# Reading a minibinder run against a type 11 methyltransferase

The target is a methyltransferase type 11 protein from Methanomicrobiaceae, possibly a single domain of it. Enzymes of this family typically move a methyl group from S-adenosylmethionine onto another molecule.

Target sequence: MPQGEHRSPAEKAESMARVSRGLFAPAYPAIAGRIKEFCGISEGICIDAGAGSGMLGISLAKITGLEVVLMDLLPENRKYAEENTRQEKLDDRCRFVQGDITDMPFEDEYADLVISRGSIFFWDDLKSAFTEILRVLKPGGKTFIGGGFGDAETRDYICGEMAKEDPEWGKDNEDGKKKTVDNRIRILMALEEAEIFYKCISDDSGFWIVLEKQRSLR

The binder is a 65-residue minibinder with three helices. Its starting sequence was:

Starting binder: MKYLGEDHPLVIEMKKLFIELIKKSKRSKSVADMLYFNLIDKLTEEQVKILISFAKKQIKEIEKQ

Structure prediction before any mutation:
Amino acid sequence: MPQGEHRSPAEKAESMARVSRGLFAPAYPAIAGRIKEFCGISEGICIDAGAGSGMLGISLAKITGLEVVLMDLLPENRKYAEENTRQEKLDDRCRFVQGDITDMPFEDEYADLVISRGSIFFWDDLKSAFTEILRVLKPGGKTFIGGGFGDAETRDYICGEMAKEDPEWGKDNEDGKKKTVDNRIRILMALEEAEIFYKCISDDSGFWIVLEKQRSLR
Amino acid sequence: MKYLGEDHPLVIEMKKLFIELIKKSKRSKSVADMLYFNLIDKLTEEQVKILISFAKKQIKEIEKQ
């Protein structure tokens, strides 16, 4: 059933906001903790690319001093992101910006960190997206872009709860396995073709691409 | 949906090409991670052929420099 194929932008935003506040809510603090630990960046500017209702970026702001820009292509996500920001009393450090990952509305070397969960698999032009991410990153800036649940315990909890609501959810099938591998191949090929330095994480936290913008040649 | 085994000639060719790419690449760590990651899971013939074509192209690009 292609439920998401024909939903309006407003329906997509509402659906994602509901899912992010509900069953998937524990993933965001778990992933944020992983980002803080791995990237070691707690001050400056972070862009949450494909932020949706902002749960990941907000979760990171809660445990750091970062200013977080919640960027999403769908302007319909603004009201949910702003509502979530207000609920956490982070209006002074989080803001929503409508933006396209392939043409972000920021100057060169704007951000210390770019994060994203679950969006990269829908980016049509990965080379343009990665090039734009490198443009907006400061020298020494990093990314944490991919998908996952942050740790094994959170994954097991969410998967267990999803199975109660939909016994078929998360069950392996041949099409799902192939799509996952196709996506990973597409991502890795784009990074290599663009000659981008990166680290790939594939573990209990998820699958993550950590770009590191090279410092200026001296 | 058919996955190729590790002994399949195309998989062997793919692995050899990626090892060569690792040796030649300025990003050898990242290429090694790509090889390791893509060889953990079972791959279809289509996926293996894509990776072979990619590795050959990247090696040629490096050799032009």

The site runs along target helix residues Glu174 to Glu193, then over the nearby loop and strand residues Glu195 to Phe207. It mixes acidic residues (Glu174, Asp182, Glu192, Glu193), lysines (Lys177, Lys178) and greasy patches (Val181, Ile185, Leu188, Met189). In the starting design, binder helix 2 covered the Leu188 to Tyr198 end and helix 3 lay along Lys178 to Glu193.

Nothing here was measured in a lab: the structures and the binding outcomes are all computed. Each trial was compared with the current lead, the best design up to that point.

## 1. Lys15→Arg and Met34→Gln

Under Lys15→Arg plus Met34→Gln, the predicted affinity of this binder moved sharply downward, so the starting design stayed the current lead. Lys15, on helix 1, had no steady target contact. Met34, on helix 2, had rested against the target's Leu188. The variant could not be placed reliably on the target, so there were no new contacts to read and the cause stays open.

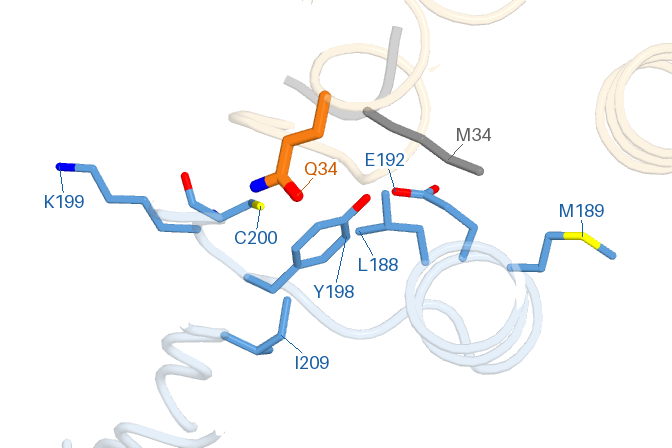
The binder's Met34→Gln replacement near the target's Leu188, Met189 and Cys200, with the variant laid onto the earlier pose; old side chain gray, new one orange, target residues blue. Each close-up shows one of several predicted models, with close polar atoms joined by dashes; the text goes by what most predictions agree on, which may be fewer bonds.

## 2. Arg27→Phe, Ser30→Asn, Met34→Ile and Ile50→Leu

Of the two, the current lead and this four-replacement variant, the better predicted binder was the current lead, by a wide margin. Arg27 had formed a salt bridge with the target's Glu192, and Phe27 kept only a faint contact there. Ser30 had hydrogen-bonded to the backbone of Tyr198; Asn30 merely grazed Lys199. Ile34 held Leu188 weakly, while Leu50 still sat on Met189. Losing a positive charge beside an acidic residue probably hurt, though the four changes were not separated.

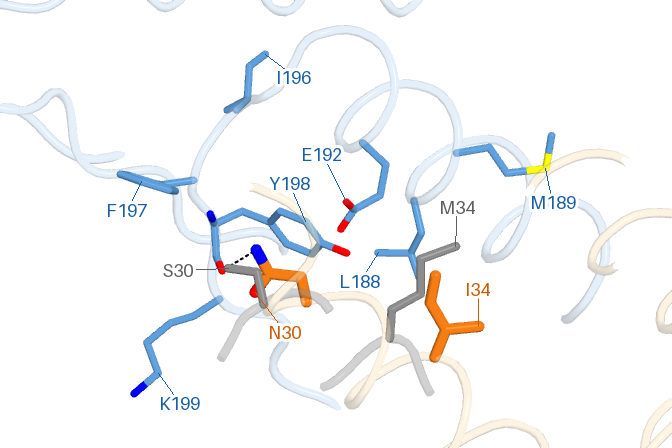
Met34→Ile and Ser30→Asn on binder helix 2, with the target's Leu188, Tyr198 and Lys199 among the residues drawn.

## 3. Phe37→Leu, Glu46→Leu and Gln47→Leu

Three replacements were made to the binder: Phe37→Leu, Glu46→Leu and Gln47→Leu. The predicted outcome for binding was a large decline, and the lead did not change. Phe37 had no steady contact. On helix 3, Glu46 had paired with the target's Lys178, and Gln47 had hydrogen-bonded to Asp182 while lying against Val181 and Ile185. The variant's pose was unreliable. Leucine can make neither the salt bridge nor the side-chain hydrogen bond, which is a likely part of the loss.

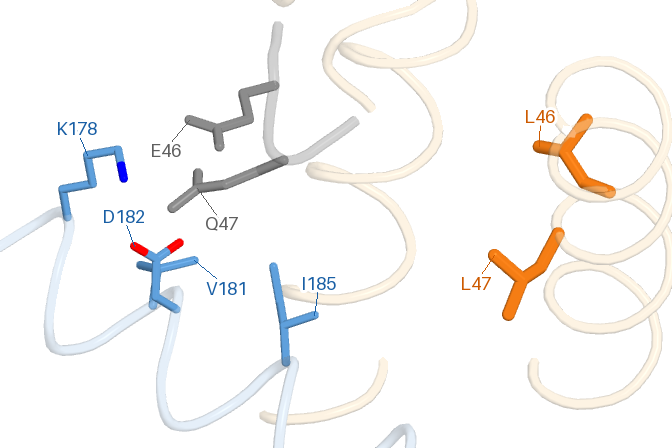
Gln47→Leu and Glu46→Leu on binder helix 3 beside the target's Lys178, Val181, Asp182 and Ile185, with the variant laid onto the earlier pose.

## 4. Met1→Pro and Phe37→Lys

Under Met1→Pro plus Phe37→Lys, the predicted affinity moved strongly upward, and this variant became the current lead. Met1, at the binder's N-terminal loop, had touched the target's Lys178; Pro1 touched both Lys178 and Glu174. Lys37, on helix 2, gained a faint contact with Ser202, where Phe37 had no steady one. Phe54 picked up Leu188 but let go of Glu193. These shifts look too small to explain so large a gain, and the two replacements were not tested apart.

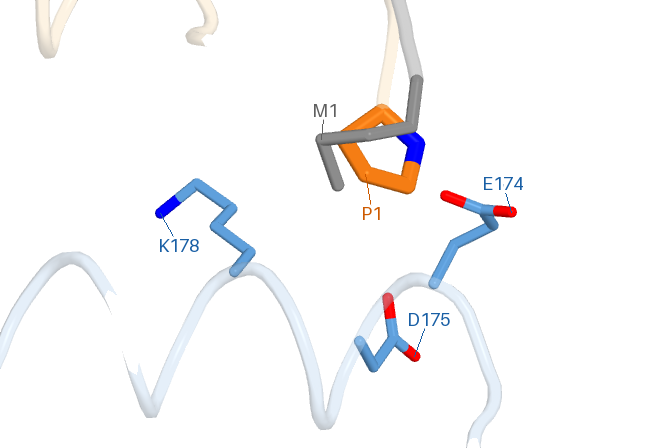
Met1→Pro in the binder's N-terminal loop, near the target's Glu174, Asp175 and Lys178.

## 5. Ser28→Tyr, Ser30→Pro, Val31→Phe and Met34→Gln

Of the two, the current lead and this helix 2 variant, the better predicted binder was the variant, and it took over as the lead. Tyr28 gained contact with the target's Glu192. Pro30 gave up the hydrogen bond to Tyr198 but still rested on that residue. Phe31 reached Leu188 and Met189 as well as Glu192, where Val31 had met only Glu192, and its backbone hydrogen-bonded to Tyr198. Gln34 kept Met34's contacts with Leu188, Cys200 and Phe207. Asn38 lost its hydrogen bonds to Arg184 and Ser202. The larger greasy surface of Phe31 is a plausible contributor, but the four came as a set.

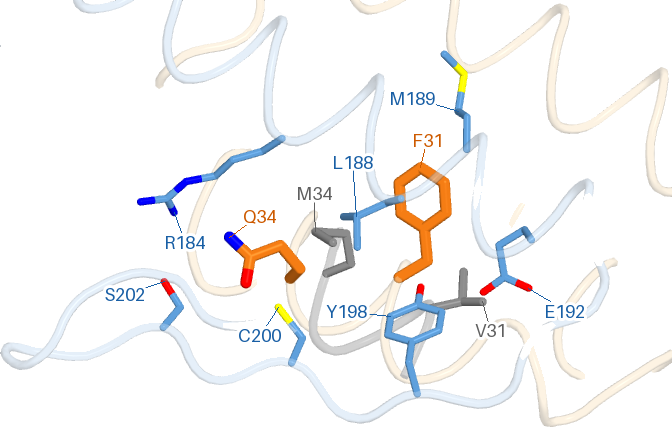
Met34→Gln and Val31→Phe on binder helix 2, facing the target's Leu188, Met189, Glu192 and Tyr198.

## 6. Lys42→Ala and Phe54→Tyr

Two replacements were made to the binder: Lys42→Ala and Phe54→Tyr. The predicted outcome was a large decline, so the lead stood. Ala42, in the loop before helix 3, moved from a light touch on Val181 to contact with the target's Lys177. Tyr54 kept Met189 and Glu192 but lost Glu193. Elsewhere, Glu46's salt bridge with Lys178 and Gln47's hydrogen bond to that residue's backbone both disappeared. Losing those polar links may account for some of the drop; which replacement caused it is unclear.

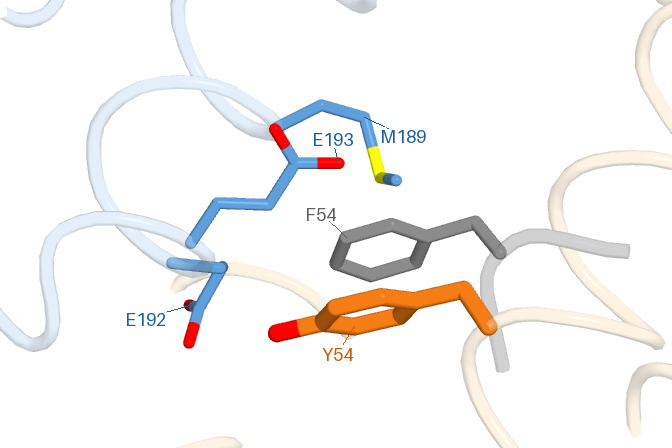
Phe54→Tyr on binder helix 3, beside the target's Met189, Glu192 and Glu193.

## 7. Tyr3→Phe, Ile22→Arg and Asn38→Leu

Under Tyr3→Phe, Ile22→Arg and Asn38→Leu together, the predicted affinity moved sharply downward, and the lead was kept. Phe3, in the N-terminal loop, sat more firmly on the target's Glu174 but lost a light touch on Lys177. Position 22 had no steady contact before or after. Leu38 settled on Ser202 and lost Arg184. The contacts do not explain a drop this large.

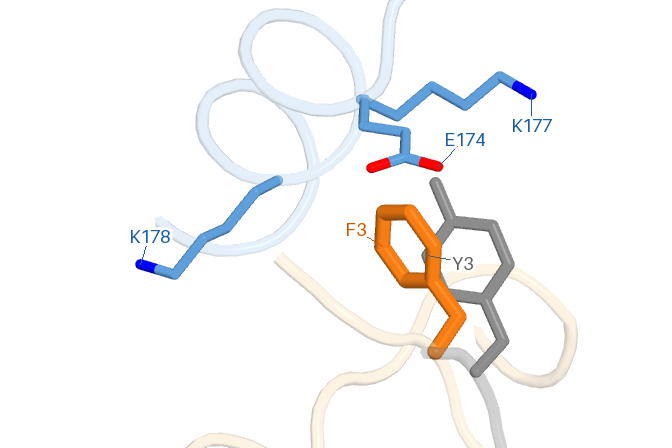
Tyr3→Phe in the binder's N-terminal loop, with the target's Glu174, Lys177 and Lys178.

## 8. Tyr3→Phe and Gln58→Leu

Of the two, the current lead and the Tyr3→Phe, Gln58→Leu variant, the better predicted binder was again the current lead, by a wide margin. Phe3 made fuller contact with the target's Glu174 and Lys177 than Tyr3 had. Gln58, near the end of helix 3, had lightly touched Glu192 and Glu193, and Leu58 had no steady contact. A greasy side chain suits that acidic pair poorly, which may have contributed, but so light a contact hardly accounts for the full loss.

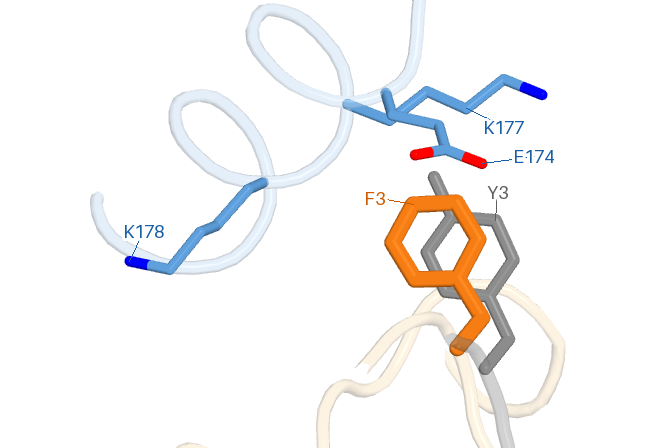
Tyr3→Phe as it appeared alongside Gln58→Leu, with the target's Glu174, Lys177 and Lys178.

## 9. Gln47→Glu and Ile50→Met

Two replacements were made on binder helix 3: Gln47→Glu and Ile50→Met. The predicted outcome was a large decline, with no change of lead. Gln47 had hydrogen-bonded to the target's Asp182 and to the backbone of Lys178, and Ile50 had covered Met189. The variant's pose was not trustworthy. A negative Glu47 would probably be repelled by Asp182, though Met50 could also have played a part.

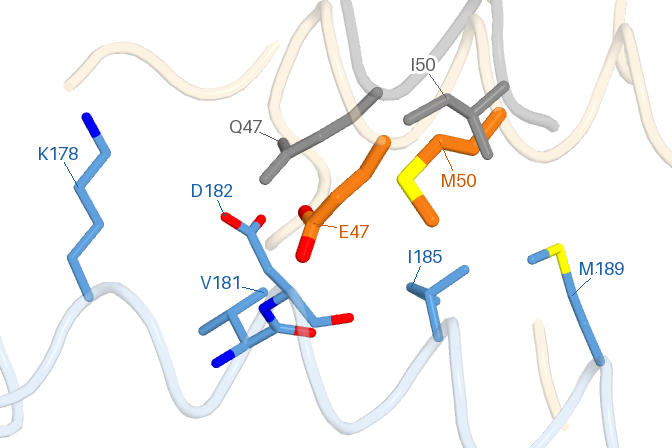
Gln47→Glu and Ile50→Met on binder helix 3, near the target's Lys178, Asp182, Ile185 and Met189.

## 10. Tyr3→His and Arg27→Met

Under Tyr3→His plus Arg27→Met, the predicted affinity moved sharply downward, leaving the lead in place. Tyr3 had touched the target's Glu174 and Lys177 only lightly. Arg27 held the salt bridge with Glu192 and lay over Glu195 and Phe197. No reliable pose came back. Uncharged Met27 cannot replace that salt bridge, which is the likelier weak point, though His3 was never separated from it.

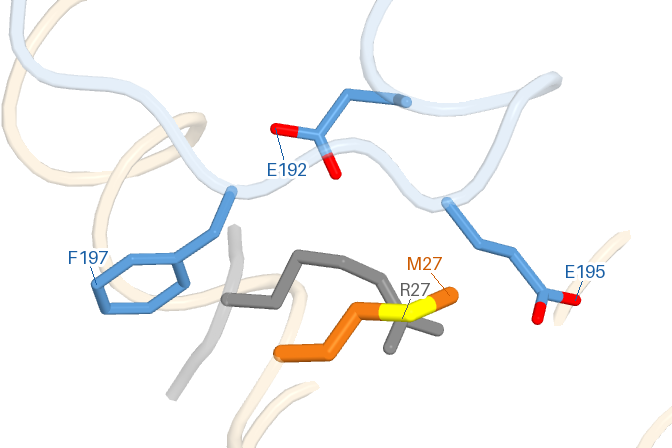
Arg27→Met on binder helix 2, beside the target's Glu192, Glu195 and Phe197.

## 11. Phe31→Asp and Lys42→Asp

Of the two, the current lead and the Phe31→Asp, Lys42→Asp variant, the better predicted binder was the current lead, and by a lot. Asp31 lost every steady contact Phe31 had made with the target's Leu188, Met189, Glu192 and Tyr198, and the whole pose shifted. Asp42 did gain contact with Lys177. A small charged side chain is a poor substitute for an aromatic one against Leu188 and Met189, which probably weighed heavily here.

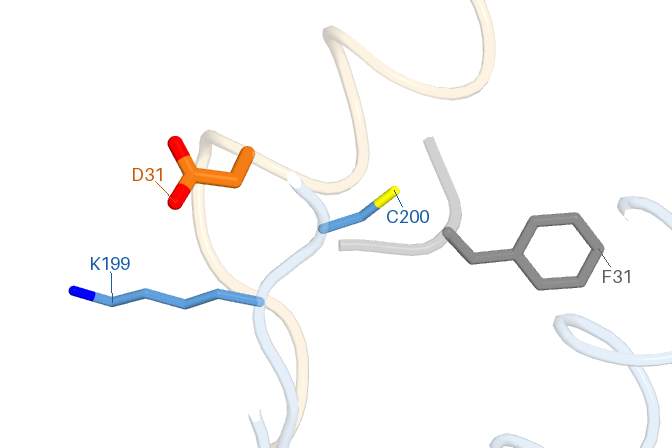
Phe31→Asp on binder helix 2, with the old binder laid onto the new pose and the target's Lys199 and Cys200 drawn.

## 12. Phe31→Val and Gln34→Met

Two replacements were made on binder helix 2: Phe31→Val and Gln34→Met. The predicted outcome was a large decline, and the lead held. Val31 kept the target's Leu188 and Glu192 but lost Met189 and the backbone hydrogen bond to Tyr198. Met34 stayed on Leu188 and Phe207, trading Cys200 for Ser202. Valine's smaller surface is a reasonable suspect, but Met34 changed alongside it.

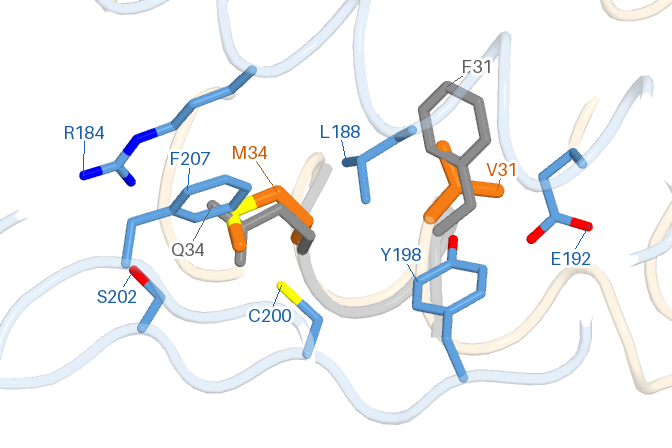
Gln34→Met and Phe31→Val on binder helix 2, with the target's Leu188, Glu192, Tyr198 and Phe207 among the residues drawn.

## 13. Tyr3→Arg and Gln58→Asp

Under Tyr3→Arg plus Gln58→Asp, the predicted affinity moved sharply downward, and the lead was unchanged. Both original residues had made only light contacts: Tyr3 with the target's Glu174 and Lys177, Gln58 with Glu192 and Glu193. The variant's pose was unreliable. Each replacement put like charge near like, Arg3 by a lysine and Asp58 by two glutamates, so repulsion is a fair inference.

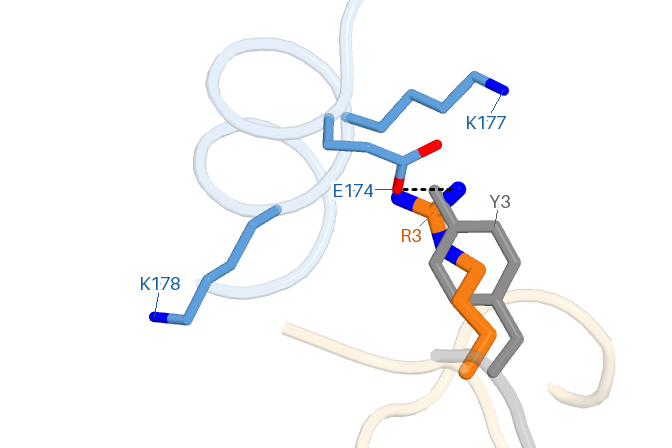
Tyr3→Arg in the binder's N-terminal loop, near the target's Glu174, Lys177 and Lys178.

## 14. Tyr3→Trp, Tyr28→His and Leu39→Phe

Of the two, the current lead and this three-replacement variant, the better predicted binder was the current lead, by a plain rather than large margin. Trp3 gained a hydrogen bond to the target's Glu174 and contact with both lysines. His28 hydrogen-bonded to Glu192. Phe39, on helix 2, spread from Val181 to Arg184 and Leu188. Gln34 lost Phe207. Most contacts grew, so they do not explain the decline.

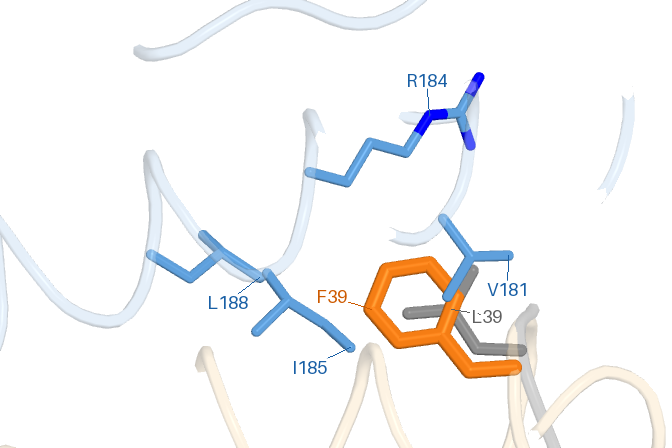
Leu39→Phe on binder helix 2, among the target's Val181, Arg184, Ile185 and Leu188.

## 15. Glu46→Tyr and Leu51→Ile

Two replacements were made on binder helix 3: Glu46→Tyr and Leu51→Ile. The predicted outcome was essentially no change, so the lead was kept. Tyr46 lost the salt bridge with the target's Lys178, and Gln47 lost its hydrogen bond to that residue's backbone. Ile51 kept Ile185 and added Met189. The gain in greasy contact may have offset the lost polar ones.

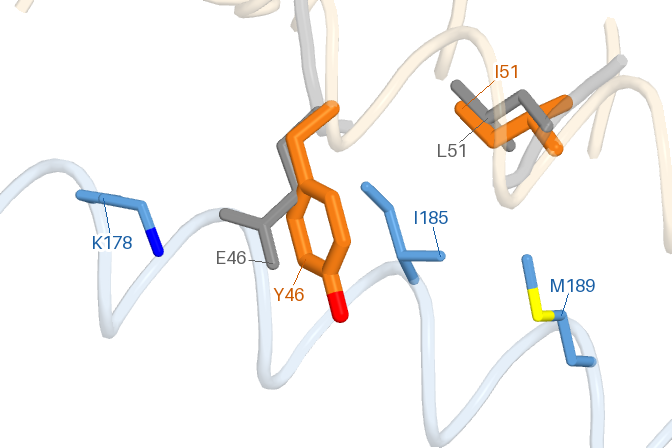
Leu51→Ile and Glu46→Tyr on binder helix 3, with the target's Lys178, Ile185 and Met189.

## 16. Tyr3→Phe, Lys16→Glu and Lys42→Asp

Under Tyr3→Phe, Lys16→Glu and Lys42→Asp together, the predicted affinity moved upward, and this variant became the current lead. Phe3 sat firmly on the target's Glu174 and Lys177, and Asp42 met Lys177. Position 16, on helix 1, had no steady contact either way. Thr44 gained Lys178, while Glu46 lost its salt bridge there. Opposite charges at Asp42 and Lys177 plausibly helped, but the three were not separated.

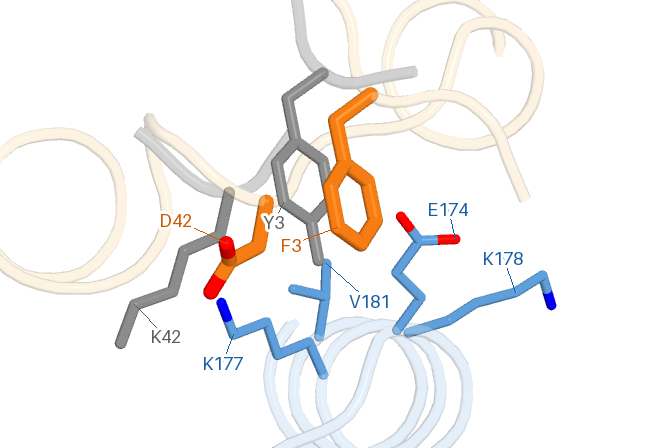
Tyr3→Phe and Lys42→Asp in the binder's loops, around the target's Glu174, Lys177, Lys178 and Val181.

## 17. Thr44→Gln and Phe54→Leu

Of the two, the current lead and the Thr44→Gln, Phe54→Leu variant, the better predicted binder was the current lead, by a wide margin. Thr44, beside helix 3, had touched the target's Lys178; Phe54 had covered Met189, Glu192 and Glu193. No dependable pose came back. Leu54 lacks the aromatic ring, a possible reason, with Gln44 an equally untested one.

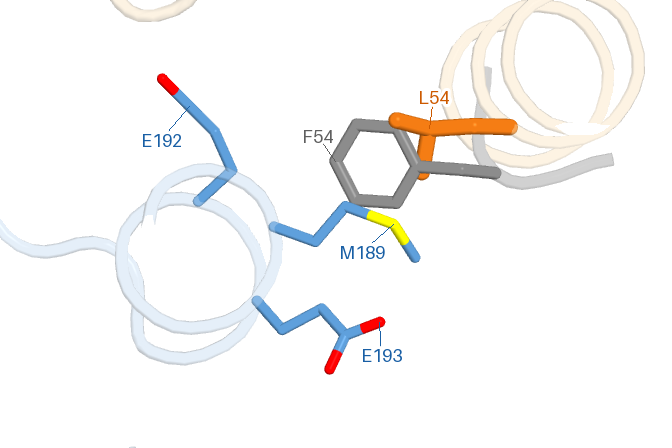
Phe54→Leu on binder helix 3, beside the target's Met189, Glu192 and Glu193.

## 18. Arg27→Tyr, Tyr28→Lys and Leu43→Thr

Three replacements were made to the binder: Arg27→Tyr, Tyr28→Lys and Leu43→Thr. The predicted outcome was a large decline, and the lead stayed put. Arg27 had its salt bridge with the target's Glu192 and contact with Phe197, Tyr28 also met Glu192, and Leu43 lightly touched Val181. The variant had no reliable pose. Tyr27 cannot supply arginine's charge, which probably mattered, though the effects cannot be divided.

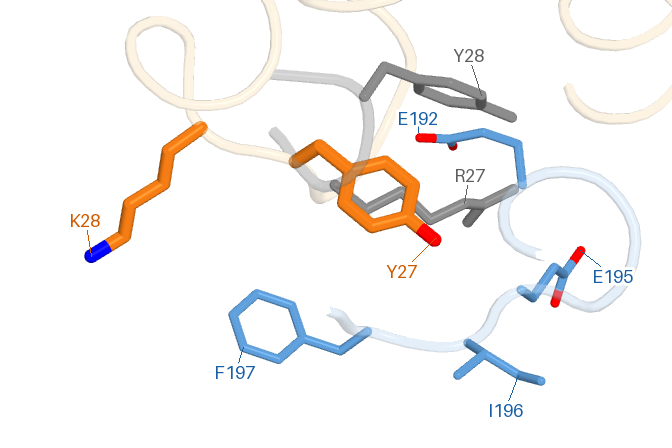
Arg27→Tyr and Tyr28→Lys on binder helix 2, with the target's Glu192, Glu195, Ile196 and Phe197.

## The best design and what this target wants

The variant from trial 16 finished as the overall best, predicted to bind far better than the starting design.

Final binder: PKFLGEDHPLVIEMKELFIELIKKSKRYKPFADQLYKNLIDDLTEEQVKILISFAKKQIKEIEKQ

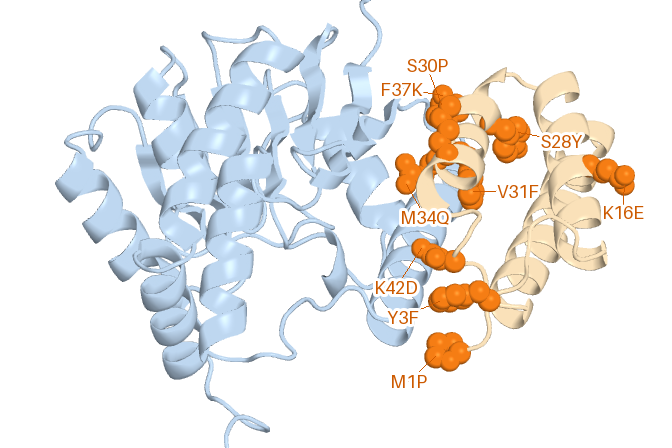
The whole final complex, target pale blue and binder pale orange, with the side chains that differ from the start shown as orange spheres.

The predictions favor a positive residue at binder position 27, facing the target's Glu192. Phe, Met and Tyr there all came with large losses, always in company. Position 31 favors a large aromatic against Leu188 and Met189: Phe arrived in a winning set, and Asp and Val in losing ones.

On helix 3, Gln47 looks worth keeping for its polar links to Asp182 and Lys178, since Leu and Glu both appeared in failures. Phe54 also looks worth keeping, as Tyr and Leu did no better. Position 51 needs a greasy side chain, and Leu or Ile seems to serve. Glu46 looks dispensable: its salt bridge was absent from the final design.

Near Lys177 and Lys178, an acidic Asp42 and an aromatic Phe3 fit the best design, but both also appeared in losing sets, so neither is enough alone. Avoid adding positive charge beside those lysines or negative charge beside Asp182, Glu192 and Glu193. Because every trial combined replacements, these are leanings to test one at a time.